# Side-chain replacements in a minibinder against a Desulfobacterales nucleotidyl transferase domain-containing protein

Target sequence: MHAVILAGGKGTRISSIFPDIPKSMIPFQGKPLMQHQIEQLKSYDIRTIHMCLGYLSDSITDHFGSGIKYGVELDYEIETTPQGTAGSLYLLKDRLTKDFLVINGDIIFNVNLYNLFDYHRQKAGIATLTTHINPNPLDSDLVETNKDDKVTNIHIRPHASDLDTSFYANAGISIFTPKLFDYVQPNKKQNIEKHLVSAMIKDNQPIFAYQTDEYIHDTGTVERYHQVVQDLMNGKLQFY

Starting binder: MEEELEELERLFNIVFEIFVSLYEYFTELLEKADDEGDREEIRRLMRELIRIYFALEEVFVRRYKELRERRRRR

This is the structural model for those sequences.
Amino acid sequence: MHAVILAGGKGTRISSIFPDIPKSMIPFQGKPLMQHQIEQLKSYDIRTIHMCLGYLSDSITDHFGSGIKYGVELDYEIETTPQGTAGSLYLLKDRLTKDFLVINGDIIFNVNLYNLFDYHRQKAGIATLTTHINPNPLDSDLVETNKDDKVTNIHIRPHASDLDTSFYANAGISIFTPKLFDYVQPNKKQNIEKHLVSAMIKDNQPIFAYQTDEYIHDTGTVERYHQVVQDLMNGKLQFY
Amino acid sequence: MEEELEELERLFNIVFEIFVSLYEYFTELLEKADDEGDREEIRRLMRELIRIYFALEEVFVRRYKELRERRRRR
């Protein structure tokens, strides 16, 4: 299984507290967030990791190099012109010829990826979206499913004030098949969820939700950063 | 042992609130500064404040884990 880390866009803002540090490089216990992601992926036998980077790439590439120190092969795709998350991923299409894992670069997690892989194989969908209860549901895309966990709708931010926020949130860990690339439109700036996942849902494609209580947390605000540190202290989060 | 863990967590929360307050204070000074030399010095202090915070965070998390691990061994 190949993995892709999406760290190229202006994702969720951590507040102005860490403006000179790329969001994926904010340290937890002395290690960059992205290093924790790489080490966890390696622990599930993922040895090839594609990194979609944007304008702040030098500090990342200087830190990680080829990935040999971490027991992985890092393949960097550095965007000079913003193309949206779908465009960034599309640059990898000739290298992503089998099912692949996609991870947002601003989340910290402890998920049993073998259970996710088995679920994706059993459901045989063209995509699997990891979902969870998010304490901040208005900050996430919200996923609607039927009784068999097939995704029937995705509610893209920003949300209307009357939206039912009881839906599970897209957690930023997904498996896609290469059929995803059939939904990329040339010369358009596209987002994976807003444009590609939405289009696949409209085509009635088999997309499934993997609902989990495992640890997944974004680090986009000062409060959220602090919560993750507290979770490290109290053992809710443990690094591999 | 549980009281020691709760006290350490409380102390870290205080340190975190102090850090946020100091960072906000320097941010306001930076916005009001007229001189680029002064702005550069304020930015340098803010970077040092961030380094100090991360060092403290590492100390607190390490100590908390040591105390929690002693509880589990018993």

The site on this nucleotidyl transferase domain-containing protein combined a largely looped stretch, S16 to G30, with a helical surface running from V222 to N234. The 74-residue binder met it with two helices, the first presenting F12, N13, F16, F19 and Y23, and the second I50, Y53, F54, E57, V61, Y64, K65 and R68.

All structures and binding effects described here were computed, not measured. Each step was built on, and compared with, the best design so far, termed the reference.

## Step 1: E58Q

Binder E58, in helix 2, grazed target Q29 and G30. The variant was predicted to perform on par with the reference and was not retained. Glutamine packed more closely against both residues, apparently to little effect.

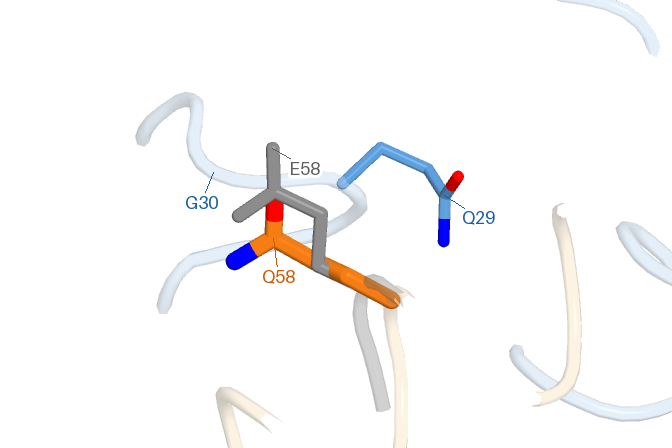
E58Q beside target Q29 and G30, with the old side chain in gray, the new one in orange and target residues in blue. Throughout, dashed lines are the polar contacts of just the one model drawn; a bond that most other predictions lack is treated as absent in the text.

## Step 2: Y53R/E57S

In helix 2, Y53 lay against target Y225, while E57 hydrogen-bonded to the backbone of target Q29 and contacted V229. The pair made predicted binding weaker and was discarded. The variant could not be placed reliably on the target, so a cost from losing the ring, the hydrogen bond or both is only an inference.

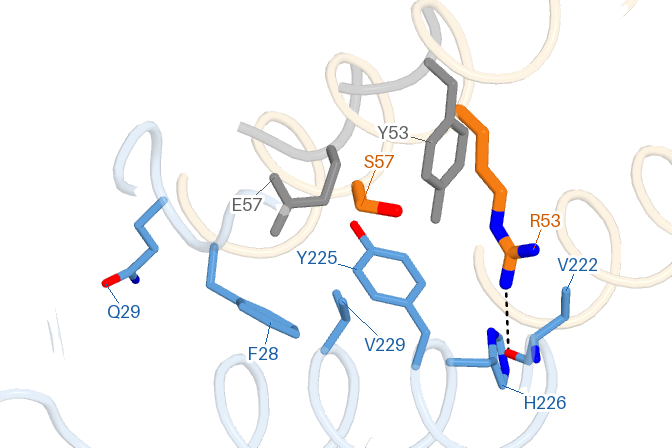
Y53R/E57S with target F28, Q29, V222, Y225, H226 and V229.

## Step 3: E57L/V61M

Binder E57 bridged target Q29 and V229, and V61, a turn further along, touched target Q29 and M233. Modelling indicated a weakened interface, and the reference stood. No dependable binding geometry emerged. Leucine cannot supply glutamate's hydrogen bond and methionine needs more room than valine, so either may have contributed.

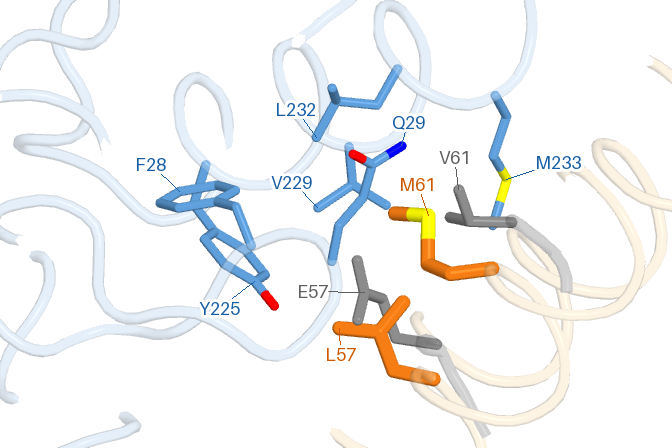
E57L/V61M with target F28, Q29, Y225, V229, L232 and M233.

## Step 4: L8M

L8, early in helix 1, made glancing contact with target M233. The replacement was predicted to leave binding essentially unchanged and was not adopted. Methionine touched M233 just as lightly, consistent with a conservative exchange at the rim of the site.

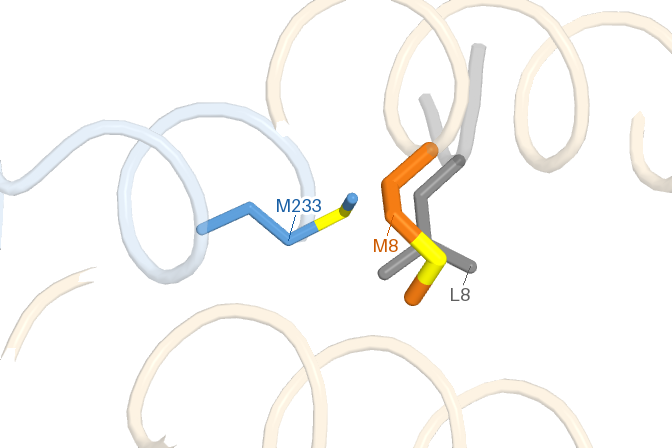
L8M beside target M233.

## Step 5: F54S

Binder F54 nestled among target F18, I21, I26, P27 and Y225. The variant was expected to bind worse and was set aside. Its position on the target was uncertain, but a small, polar serine would probably leave this hydrophobic patch unfilled.

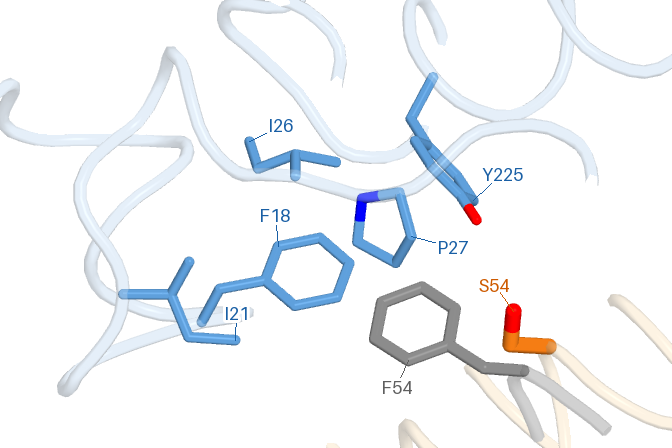
F54S with target F18, I21, I26, P27 and Y225.

## Step 6: Y23N

Y23, in helix 1, rested on target S16, I17 and P19. Predicted binding improved, and the variant became the reference. Asparagine kept only the I17 contact, while binder Y53 gained packing against target F18 and a hydrogen bond to Y225. A smaller polar residue may have let the helices settle more favorably.

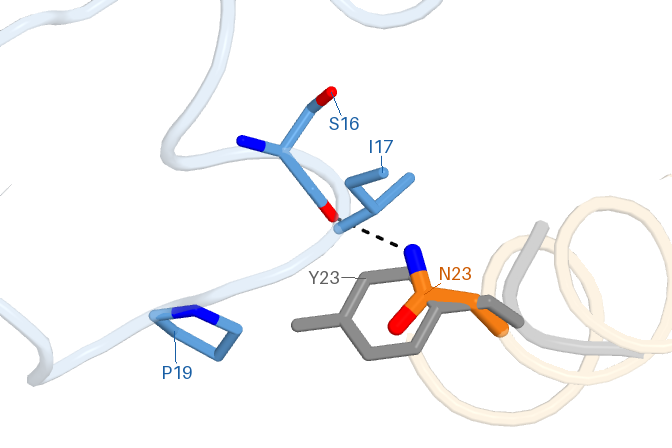
Y23N with target S16, I17 and P19.

## Step 7: L22A/N23Q

Binder L22 had no consistent partner on the target, and N23 touched target I17. The variant performed better than the reference in the predictions, and both replacements were carried forward.

A22 stayed out of the interface, whereas Q23 added a hydrogen bond to the I17 backbone. Binder V20 now met target I17 and V222, and binder T27 bonded to the target S16 backbone. However, binder Y53 lost its recent gains and F12 left target H226. Glutamine's longer reach plausibly helped, although its effect was not separated from that of L22A.

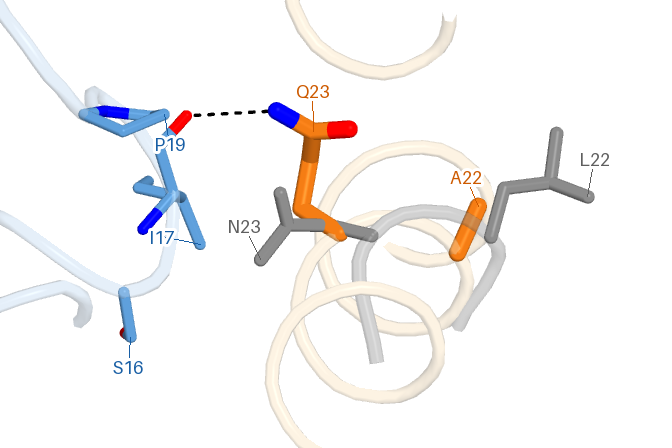
L22A/N23Q with target S16, I17 and P19.

## Step 8: N13H/F54Q

N13, in helix 1, hydrogen-bonded to target H226 and Q230, and binder F54 now lay against target F18 and P27. The pair made computed binding weaker and was dropped. H13 bonded only to H226, Q54 retained only P27, and binder F19 lost target I17. Both polar and hydrophobic contacts thinned, and either loss could explain the result.

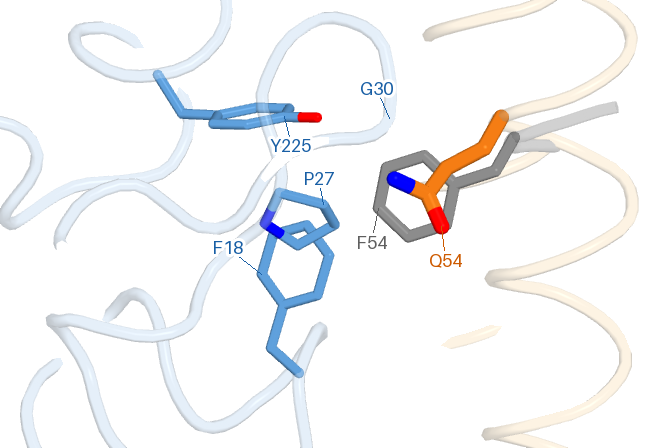
F54Q with target F18, P27, G30 and Y225.

## Step 9: F60E

F60, in helix 2, only brushed target M233. Modelling indicated a weaker interface, so phenylalanine stayed. Glutamate made no persistent contact, although binder F12, I50 and Y53 gained packing on target H226, P19 and Y225, respectively. The contacts do not readily explain the decline; a charge near the nonpolar M233 may have been unfavorable.

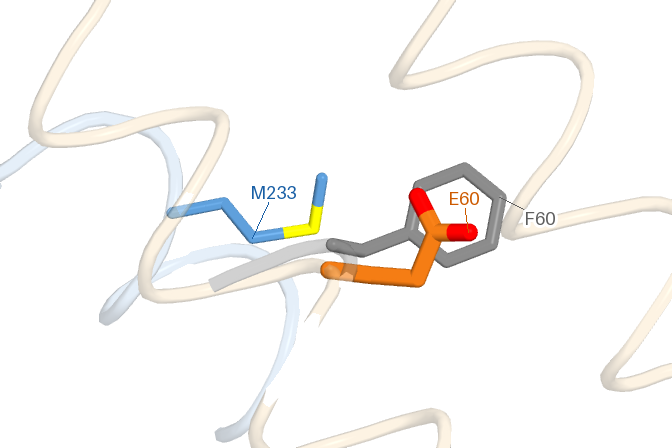
F60E beside target M233.

## Step 10: E9M/E58Q

E9, in helix 1, skimmed target N234, and binder E58 by now had no stable contact. The pair was predicted to strengthen binding and entered the reference. M9 packed against target Q230 and M233, Q58 grazed target G30, and binder N13 added packing on target H226. Because E58Q alone had been neutral, methionine's flexible, nonpolar side chain was the likelier contributor, though that earlier comparison used a different reference.

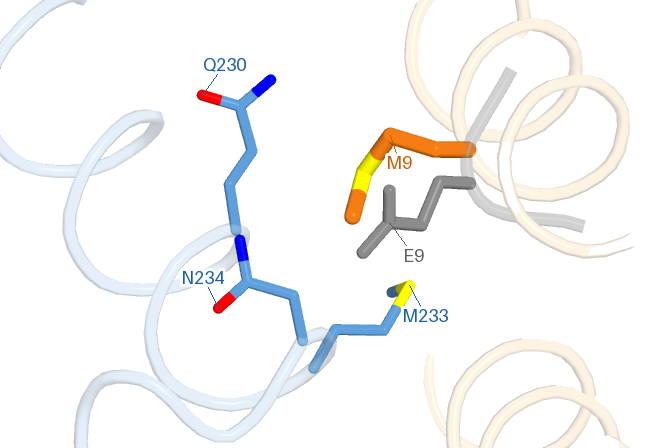
E9M with target Q230, M233 and N234.

## Step 11: Q23L/K65H

Binder Q23 packed against target I17 and bonded to its backbone, while K65, in helix 2, lightly touched target Q29. Predicted binding deteriorated sharply, and neither replacement was kept.

Leucine preserved the packing but could not form the hydrogen bond. The bond from binder T27 to target S16 also vanished, as did packing of binder V20 on target V222 and of N13 on H226. A new bond from H65 to the target L232 backbone and added aromatic packing elsewhere did not compensate. Disrupted polar contacts around S16 and I17 are a plausible cause, but K65H may have shared responsibility.

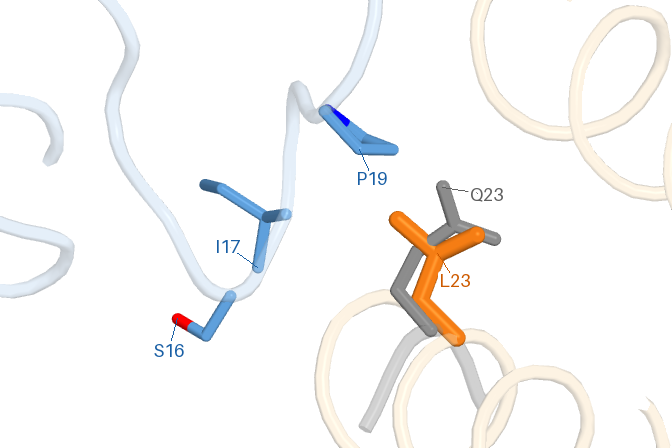
Q23L with target S16, I17 and P19.

## Step 12: Y53D/E57H

Binder Y53 was now in marginal contact with target Y225 and V229, as was E57 with target Q29 and V229. The variant was predicted to perform far worse than the reference and was rejected. It yielded no trustworthy arrangement from which to read contacts. As in step 2, a charge replaced the ring while E57 also changed, leaving the cause unresolved.

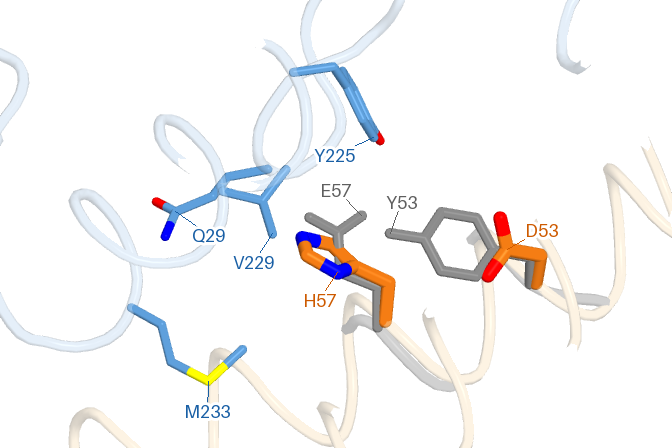
Y53D/E57H laid onto the earlier design's pose, with target Q29, Y225, V229 and M233.

## Step 13: Y53W

Binder Y53 still only skirted target Y225 and V229. The replacement made predicted binding stronger and was retained. Tryptophan packed against target F18 and Y225 and hydrogen-bonded to the latter. Binder F12 also gained target H226 and Q230, and F54 regained target I26. The larger indole probably spanned the two parts of the site better than tyrosine while still offering a hydrogen-bond donor.

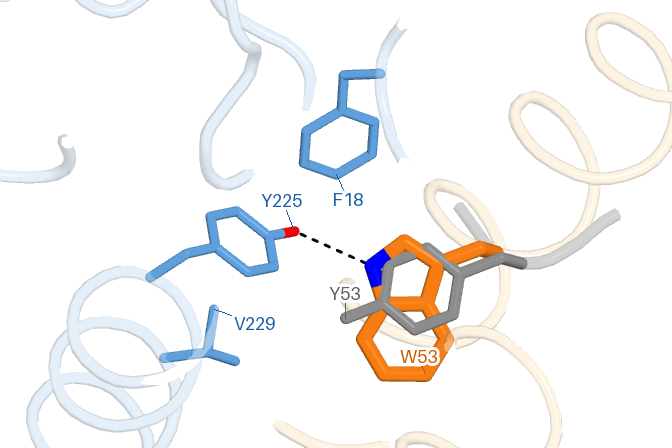
Y53W with target F18, Y225 and V229.

## Step 14: R68N

R68, late in helix 2, bonded to the backbone of target M233 and lay against N234. The variant was expected to bind about equally well, and the reference was unchanged. Asparagine made no lasting contact, suggesting that these peripheral interactions contributed little.

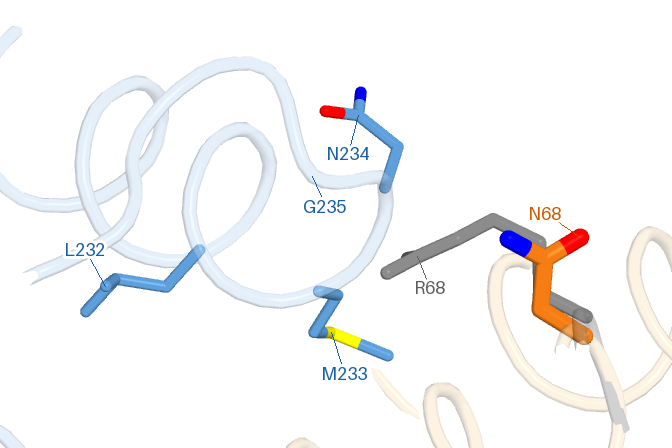
R68N with target L232, M233, N234 and G235.

## Step 15: T27N/Y64A

T27, in helix 1, bonded to the target S16 backbone, and Y64, in helix 2, covered target M233 and N234. Computed binding improved, and both replacements were kept. N27 preserved the bond, while A64 touched only M233. Binder L8, I50 and F54 gained packing on target M233, P19 and I21, respectively, and binder V61 lost M233. Removing the bulky ring may have allowed closer seating, but neither replacement was examined alone.

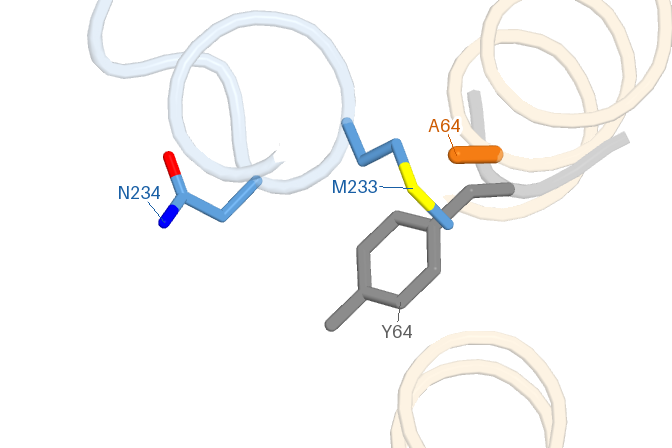
Y64A with target M233 and N234.

## Step 16: V61R

Binder V61 sat against target Q29 and L232. Modelling pointed to a weakened interface, so valine remained. Arginine contacted only Q29, binder F12 lost target H226 and Q230, and F54 lost target I21. The long, charged side chain may have fitted poorly and shifted the binder.

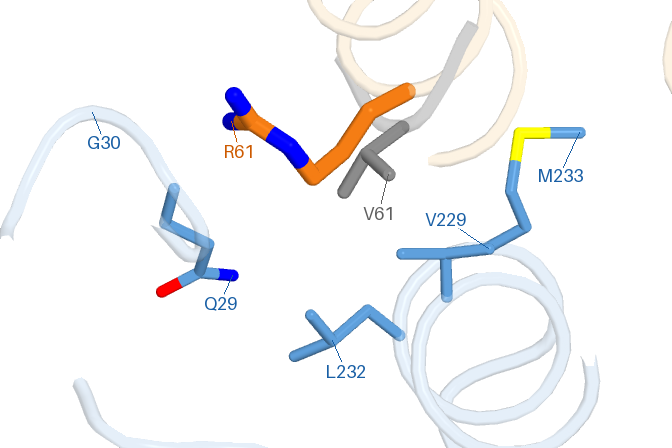
V61R with target Q29, G30, V229, L232 and M233.

## The final design

The best design arose in step 15 and carried E9M/L22A/Y23Q/T27N/Y53W/E58Q/Y64A. It was predicted to bind far better than the starting binder, and its interface was modelled with confidence.

Final binder: MEEELEELMRLFNIVFEIFVSAQEYFNELLEKADDEGDREEIRRLMRELIRIWFALEQVFVRRAKELRERRRRR

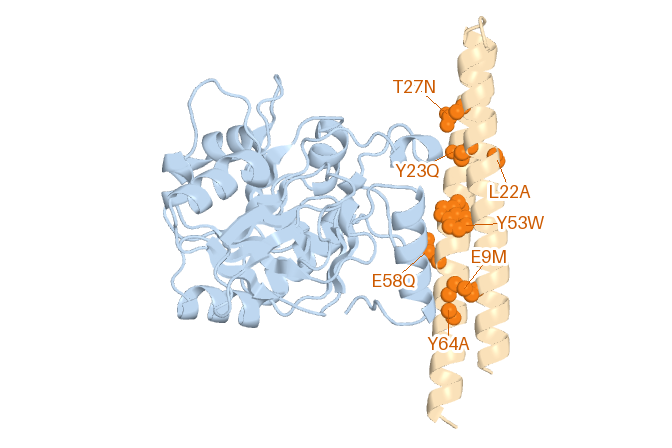
The final complex, with the target in pale blue, the binder in pale orange and side chains that differ from the start as orange spheres.

## What the target wants from a binder

The predictions favored an aromatic core, with binder W53 against target F18 and Y225, and binder F54 among target F18, I21, I26 and P27. Binder F12, F16 and F19 completed this surface but were never varied. Around the core, the preferred designs placed nonpolar residues near target L232 and M233: methionine at binder position 9, phenylalanine at 60, a compact valine at 61 and, as part of a pair, alanine at 64.

Polar side chains suited the target's accessible backbone. Binder Q23, N27 and E57 bonded to it at I17, S16 and Q29, respectively, while binder N13 hydrogen-bonded to target H226 and Q230. Binder positions 8, 58 and 68 tolerated the replacements tried.

The predictions disfavored serine at 54, glutamate at 60 and arginine at 61, and preferred a small amide to tyrosine at 23. On the evidence of paired replacements only, they also argued against leucine at 23, a charge at 53 and giving up E57.